# Tuning an antibody Fv against a barstar domain protein

The target was a barstar domain protein from Coriobacteriales, possibly one domain of a longer chain. Its modelled binding site spanned strands, helices and loops, mixing lysines and arginines with acidic and hydrophobic residues.

Target sequence: MTDVVERPRYILSAKKMSDRNKALDYMYETLPLPSDGGRNLDAIADLMGELPSCVIELRHVELLDGNGPLAEWGLQLRRMLFDTALQRDDLDLVIVR

Starting Fv: VH: EVQLVESGGGLVQPGGSLRLSCAASGFTIYDNFIHWVRQAPGKGLEWIGEIYPGEDYINVHEKFKDRFTISVDKAKNSAYLQMNSLRAEDTAVYYCTREMKNMTPSDALDVWGQGTLVTVSS VL: DIQLTQSPSSLSASVGDRVTITCRASESLSDVNGSLLQWYQQKPGKAPKLLIYAGSNLQSGVPSRFSGSGSGTDFTLTISSLQPEDFATYYCQQDRDLPTFGQGTKLEIK

Predicted complex (target, then binder):
Amino acid sequence: MTDVVERPRYILSAKKMSDRNKALDYMYETLPLPSDGGRNLDAIADLMGELPSCVIELRHVELLDGNGPLAEWGLQLRRMLFDTALQRDDLDLVIVR
Amino acid sequence: EVQLVESGGGLVQPGGSLRLSCAASGFTIYDNFIHWVRQAPGKGLEWIGEIYPGEDYINVHEKFKDRFTISVDKAKNSAYLQMNSLRAEDTAVYYCTREMKNMTPSDALDVWGQGTLVTVSS
Amino acid sequence: DIQLTQSPSSLSASVGDRVTITCRASESLSDVNGSLLQWYQQKPGKAPKLLIYAGSNLQSGVPSRFSGSGSGTDFTLTISSLQPEDFATYYCQQDRDLPTFGQGTKLEIK
């Protein structure tokens, strides 16, 4: 057995998060989360805590800055993503432009 | 009908300045990403930058950042490309284009203007 | 920046032929869900027109003879039965990072 197991990679773009419902839909469709999960940030954080080892590439994170349509919820989403990654050694969050 | 129309191109001397306009109709630019892309004669396409007016978000490629500025006038539903310190290599057709809304991570460009020609020549 | 290299740079084909155009990226454009690669058609004197987005999705209004395939670093645009109106230059474009375009493939119809 000489094969190296590569961790799955998921690209999550803040450009697809123009409102709360679209952001929630997008995260459930993009990340390998159970489809019957709760539609709130706490539920997603719990489910992300149970993800298999993976890499998440977060693109355009500056759009989650408390301005625009998401406002404070966008900041909470950004915080949730970073906090969830910090709690695990096997989930890496990579920032890409 | 959804449409983008560029204007403001023309002949300019090296070192000069020019402001291009991109007028949108059939949709509001406030809720959309608008990109600028150029094409030198007989050459391929080159991305310049983008603006998202709803977040006051602007991203210009480092190659152009010191000479080109992107802005918007929400009341006129128009985006602008201000070009300064123009050089011969900036001669191109300049397009504005709209990013398609979709649920994939892709930022495909689905609506294009017809372009405006900028010629930089002494 | 991610470089895209198209092959061939130009080709001639007859009406009815199956045509393939390839695009190779300097790094992977794919994740488990799909690919960050688009295909555009540009006719002389006209703006580019989106054909395929996210690797294989056909844009609304584009004829079904166009299809996109591939993953990782290697992608293909296929025209299953070439029509006279398909004379154009075709560009691939990636958006995993700052957008870049391939150098183009000019398709001439015999």

Nothing was measured in a laboratory: all structures and outcomes were computed predictions. Each candidate was made from, and compared with, the best design so far, called the reference. Antibody residues are labelled VH or VL, unlabelled residues belong to the target, and numbering is sequential along each chain.

## VH T104V and VL S30K

VH T104V in CDR-H3 was paired with VL S30K in CDR-L1. The original residues made backbone hydrogen bonds to Lys16 and Arg9, respectively. The pair was predicted to strongly disfavor binding. No reliable complex emerged, so repulsion between the new lysine and Arg9 remained only a possible cause.

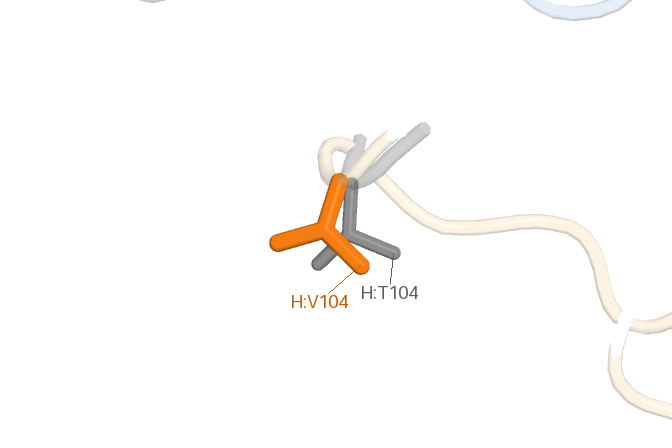
VH T104V, with the old side chain gray and the new one orange; target residues, blue in close-ups, are too distant to appear. In every panel, a dashed line is a polar contact in that particular model; the text follows the consensus of the predictions, so the two can differ.

## VL L36R and VL D97N

VL L36R replaced a CDR-L1 leucine resting against Ile11, and VL D97N neutralized a CDR-L3 aspartate grazing Arg59, Val96 and Arg97. This candidate fell far below the reference in predicted binding. It could not be placed with confidence, perhaps because it traded a hydrophobic contact for positive charge near target arginines.

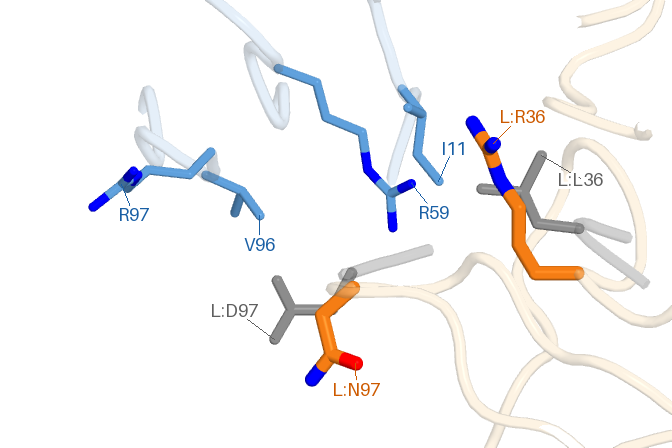
VL L36R and VL D97N with Ile11, Arg59, Val96 and Arg97.

## VH K101D

VH K101D reversed the charge of a CDR-H3 lysine that had no consistent target partner. The modelled complex seemed more tightly bound, and the mutation was kept. The aspartate formed a salt bridge with Lys22, suggesting that an idle position had gained a useful charge match.

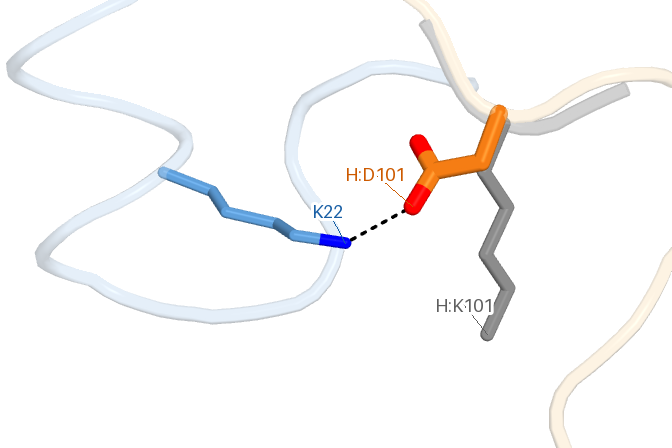
VH K101D with Lys22.

## VH D107N

VH D107N neutralized a CDR-H3 aspartate that lay against Lys15 and formed a salt bridge with it. The mutation reduced predicted binding. Asparagine only brushed Ser13, Lys15, Lys16 and His60, although VH Asn102 gained a backbone hydrogen bond to Lys16. With size nearly unchanged, the missing charge was the likely cause.

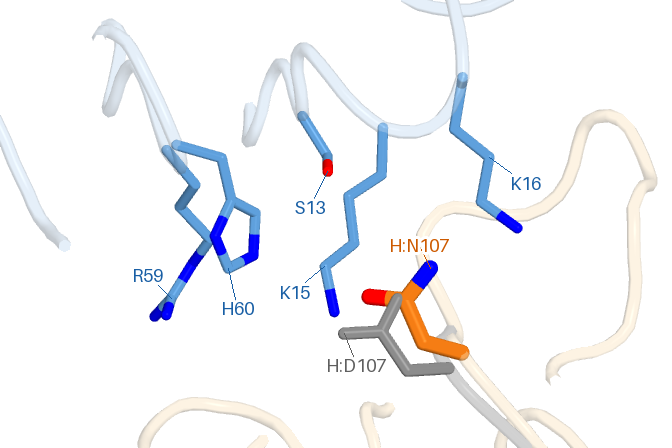
VH D107N with Ser13, Lys15, Lys16, Arg59 and His60.

## VH S106Y and VL D95E

VH S106Y in CDR-H3 and VL D95E in CDR-L3 enlarged residues that made backbone hydrogen bonds to Lys16 and Arg59, respectively. Together they were predicted to disfavor binding. Both bonds survived and VH Pro105 gained contact with Tyr26, so the contacts did not explain the decline.

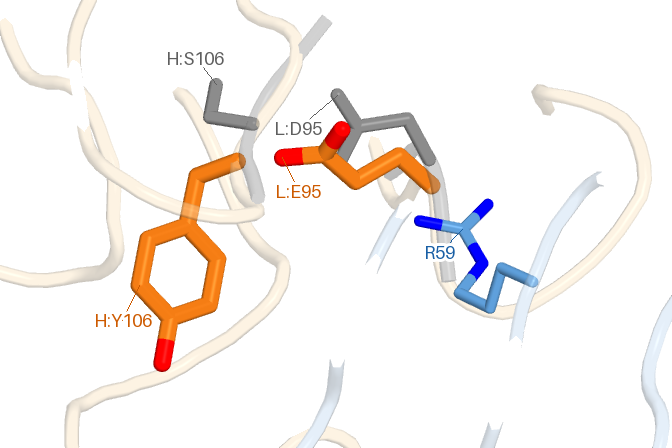
VH S106Y and VL D95E with Arg59.

## VH E55Q

VH E55Q neutralized a CDR-H2 glutamate lying against Leu63, Gly68 and Pro69, close to the likewise negative Asp65. This candidate outperformed the reference in predicted binding and replaced it. Glutamine still touched Leu63 and Gly68, and hydrogen-bonded to Asp65 and the Leu63 backbone. An amide can donate hydrogen bonds where a carboxylate cannot, which probably turned repulsion into attraction.

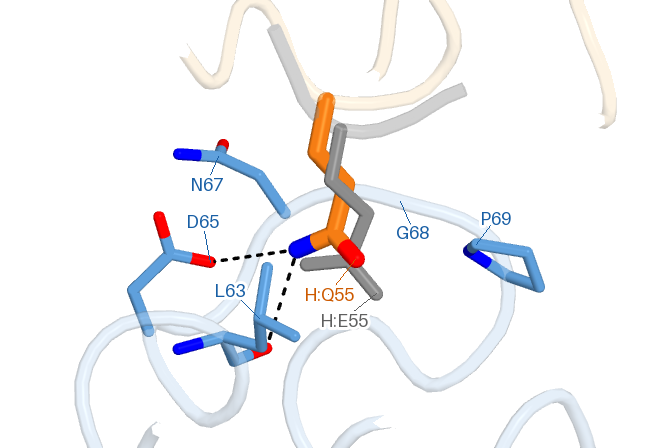
VH E55Q with Leu63, Asp65, Asn67, Gly68 and Pro69.

## VL R96F and VL D97N

In CDR-L3, VL R96F replaced an arginine that sat near Arg9 and paired with Glu57, while VL D97N replaced an aspartate by now paired with Arg97. The modelled complex seemed more loosely bound. Phenylalanine settled against Arg9 and Ile11 with a backbone hydrogen bond to Arg59, which the asparagine merely grazed. The added packing apparently could not repay the lost salt bridges.

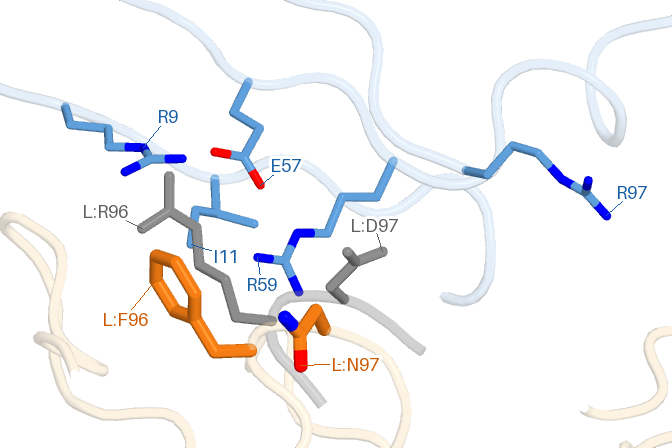
VL R96F and VL D97N with Arg9, Ile11, Glu57, Arg59 and Arg97.

## VH F33E

VH F33E put an acid in place of the CDR-H1 ring that rested on Lys15 and Leu63. It sharply reduced predicted binding. Glutamate formed a salt bridge with Lys15 but left Leu63, and VH Gln55 lost its hydrogen bonds. The ring's hydrophobic contact was probably worth more than another charge pair.

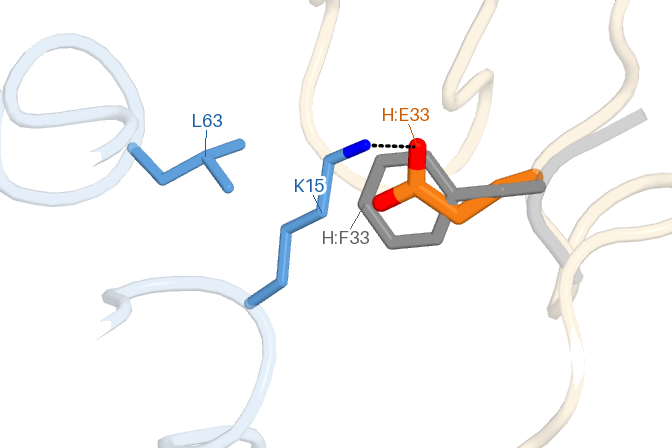
VH F33E with Lys15 and Leu63.

## VL D31G and VL G34S

In CDR-L1, VL D31G removed an aspartate that touched Arg9, Tyr10 and Ile11 and hydrogen-bonded to the Ile11 backbone. VL G34S replaced a glycine with no lasting contact. The pair was predicted to favor binding and was carried forward.

Both new residues only skimmed the target. However, VL Asn33 moved its hydrogen bond from the backbone of Thr30 to that of Ile11, and VL Leu36 met Arg59. The loop may have settled better, though neither mutation could be credited alone.

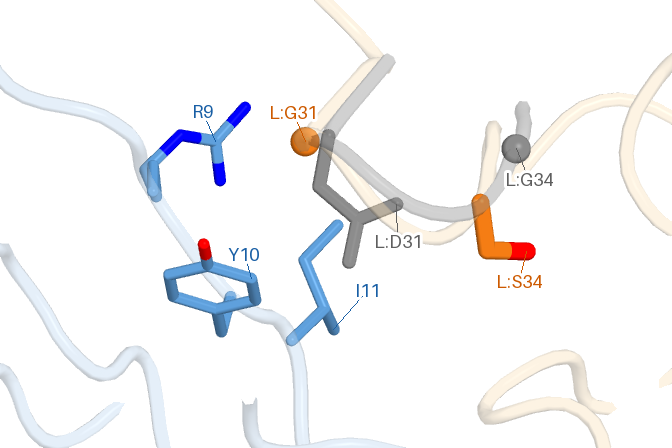
VL D31G and VL G34S with Arg9, Tyr10 and Ile11.

## VH F33N and VH N102T

VH F33N replaced the ring against Lys15 and Leu63, and VH N102T changed a CDR-H3 residue with a backbone hydrogen bond to Lys16. This candidate greatly underperformed the reference in predicted binding. The new residues scarcely reached their lysines, and VH Gln55 again lost its hydrogen bonds. The resemblance to VH F33E suggested, without proving, that losing the ring contributed.

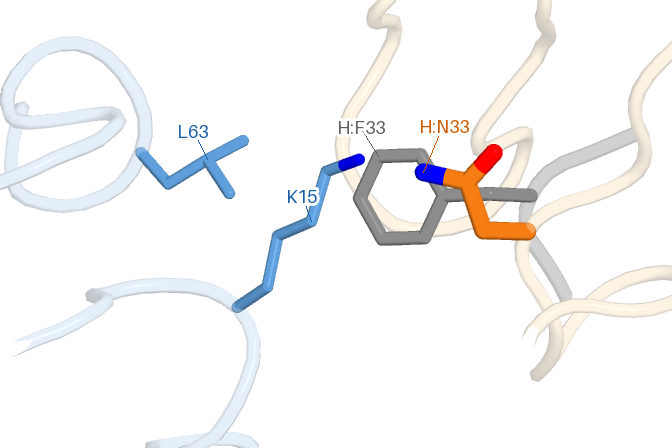
VH F33N with Lys15 and Leu63.

## VH G54K and VL G31D

VH G54K replaced a CDR-H2 glycine grazing Gly68, and VL G31D restored aspartate where glycine skimmed Arg9 and Ile11. The computed complex seemed more loosely bound. Lysine reached Pro69 and aspartate regained its old contacts, but VL Asn33 switched back to the Thr30 backbone and VL Asp95 lost a salt bridge with Arg59. The restored aspartate may have displaced VL Asn33 from Ile11, though the lysine could also have been responsible for the decline.

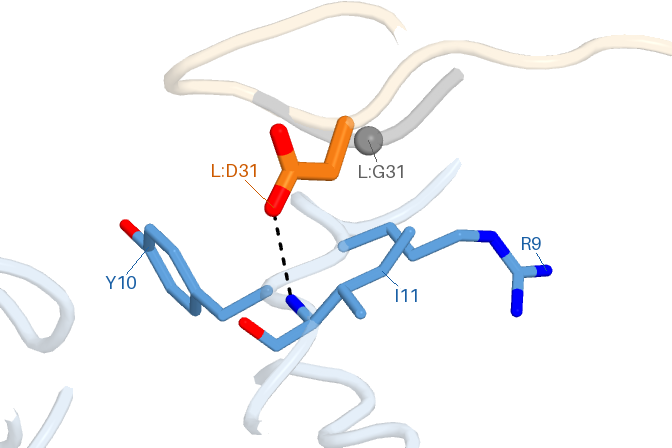
VL G31D with Arg9, Tyr10 and Ile11.

## VH G54N

VH G54N changed only the glycine beside Gly68. It left predicted binding about the same and was not kept. Asparagine leaned on Pro69, a contact that apparently added little.

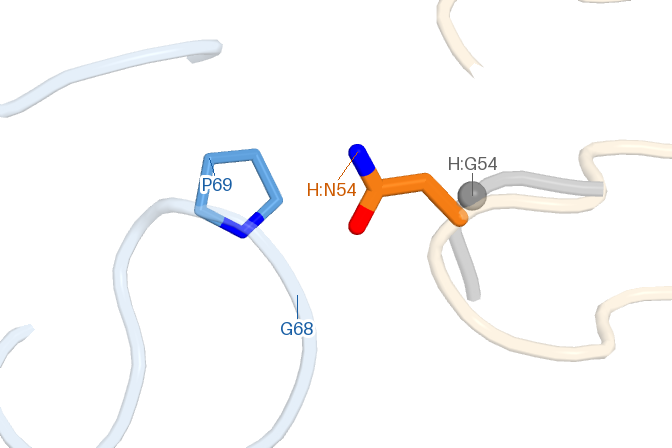
VH G54N with Gly68 and Pro69.

## VH S106D and VL G31W

VH S106D replaced the serine with a backbone hydrogen bond to Lys16, and VL G31W replaced the glycine skimming Arg9 and Ile11. The mutations were predicted to favor binding, and this candidate became the reference.

Tryptophan spread across Arg9, Tyr10, Ile11 and Glu57 and hydrogen-bonded to Glu57. Its neighbors gained packing, although VH Tyr57 lost its hydrogen bond to Glu62. The aspartate kept the bond to Lys16. Broader coverage of the strands, added negative charge near that lysine, or both could have helped.

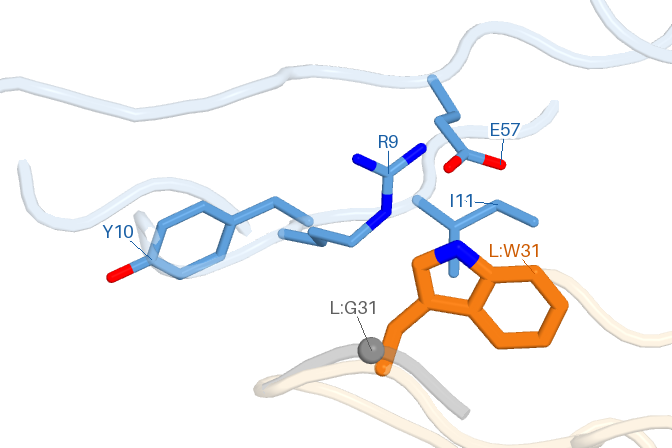
VL G31W with Arg9, Tyr10, Ile11 and Glu57.

## VH F33R and VL L98V

VH F33R exchanged the ring on Lys15 and Leu63 for arginine, and VL L98V shortened a CDR-L3 leucine touching Arg97. This candidate trailed far behind the reference in predicted binding. The new arginine pressed a like charge against Lys15 and left Leu63, valine lost steady contact, and VH Gln55 lost its hydrogen bonds. Repulsion probably compounded the loss of packing.

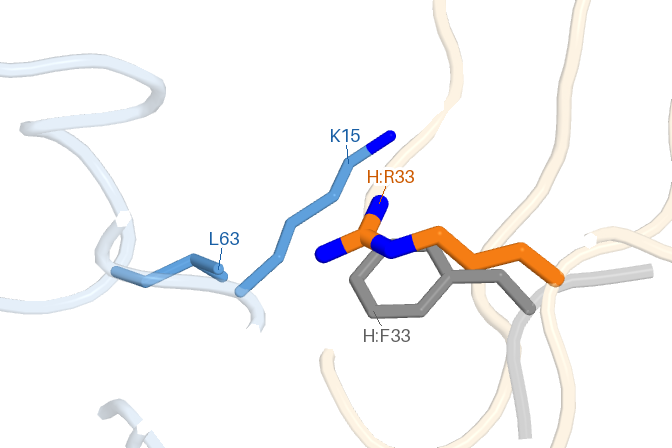
VH F33R with Lys15 and Leu63.

## VH Y57R

VH Y57R replaced a CDR-H2 tyrosine that now only brushed Glu62. The modelled complex seemed about as tightly bound, and the reference stood. Arginine formed a salt bridge with Asp65 and a hydrogen bond to the Glu62 backbone. Meanwhile, VH Glu50 lost its salt bridge with Lys15 and VH Gln55 its bond to Leu63, so gains and losses plausibly cancelled.

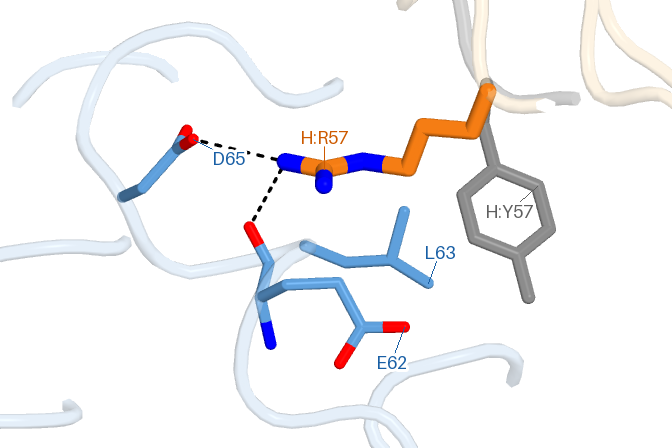
VH Y57R with Glu62, Leu63 and Asp65.

## VH N102F and VH D106S

VH N102F and VH D106S changed CDR-H3 residues that both hydrogen-bonded to Lys16, the latter through the backbone. Together they greatly reduced predicted binding. No dependable arrangement was found, leaving the new contacts unknown. A bulkier, less polar and less acidic loop may have suited Lys16 poorly.

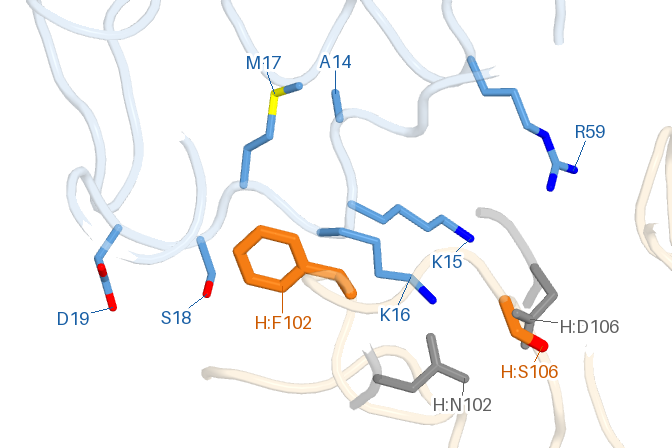
VH N102F and VH D106S laid onto the reference's pose, with Ala14 through Asp19 and Arg59.

## VH Q55H and VL W31N

VH Q55H replaced the glutamine bonded to Asp65 and the Leu63 backbone, and VL W31N replaced the tryptophan covering Arg9, Tyr10, Ile11 and Glu57. The pair was predicted to disfavor binding. Histidine kept the packing and the Asp65 bond but not the Leu63 bond, while asparagine retained only Arg9 and Ile11. Either loss could have accounted for the decline.

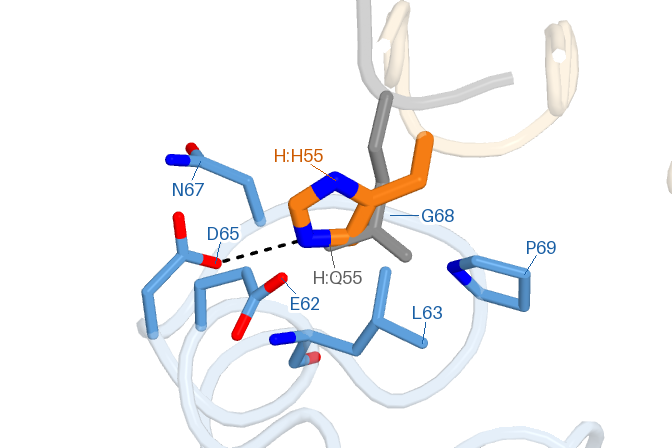
VH Q55H with Glu62, Leu63, Asp65, Asn67, Gly68 and Pro69.

## The resulting Fv and what the target preferred

The best design carried VH E55Q, K101D and S106D, together with VL D31W (reached through glycine) and G34S. Its predicted binding was far better than that of the starting Fv, and its interface was modelled with confidence.

Final Fv: VH: EVQLVESGGGLVQPGGSLRLSCAASGFTIYDNFIHWVRQAPGKGLEWIGEIYPGQDYINVHEKFKDRFTISVDKAKNSAYLQMNSLRAEDTAVYYCTREMDNMTPDDALDVWGQGTLVTVSS VL: DIQLTQSPSSLSASVGDRVTITCRASESLSWVNSSLLQWYQQKPGKAPKLLIYAGSNLQSGVPSRFSGSGSGTDFTLTISSLQPEDFATYYCQQDRDLPTFGQGTKLEIK

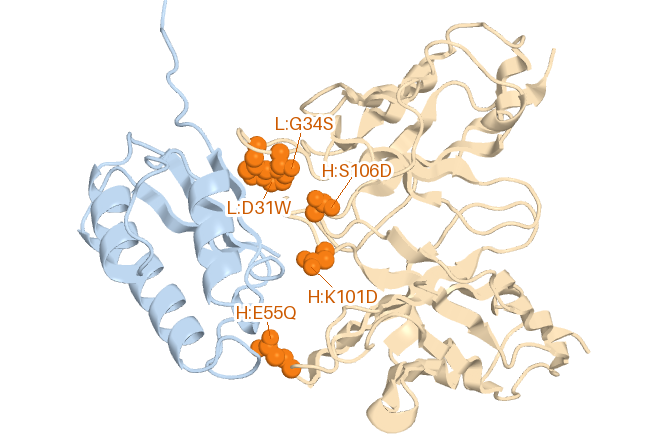
The final complex, with the target pale blue, the Fv pale orange and side chains that differ from the start as orange spheres.

The predictions favored acidic side chains facing the target's basic residues: VH Glu50, VH Glu99 and VH Asp107 around Lys15, VH Asp101 at Lys22, VL Asp95 at Arg59 and VL Asp97 at Arg97. Single mutations supported this directly at VH 101 and VH 107. Charge matching was local, however, since beside Asp65 the neutral hydrogen-bond donor VH Gln55 was preferred to an acid.

They also favored an aromatic ring at VH 33, spanning Lys15 and Leu63. Tryptophan across the strands at VL 31, leucines at VL 36 and VL 98, and a polar CDR-H3 around Lys16 were supported too, though only through paired mutations.

The changes to avoid, by these predictions, were polar or charged replacements for VH Phe33, neutralizing salt-bridging acids, and positive charge beside the target's lysines and arginines. Extra contacts alone, as at VH 54 and VH 57, brought no clear predicted gain.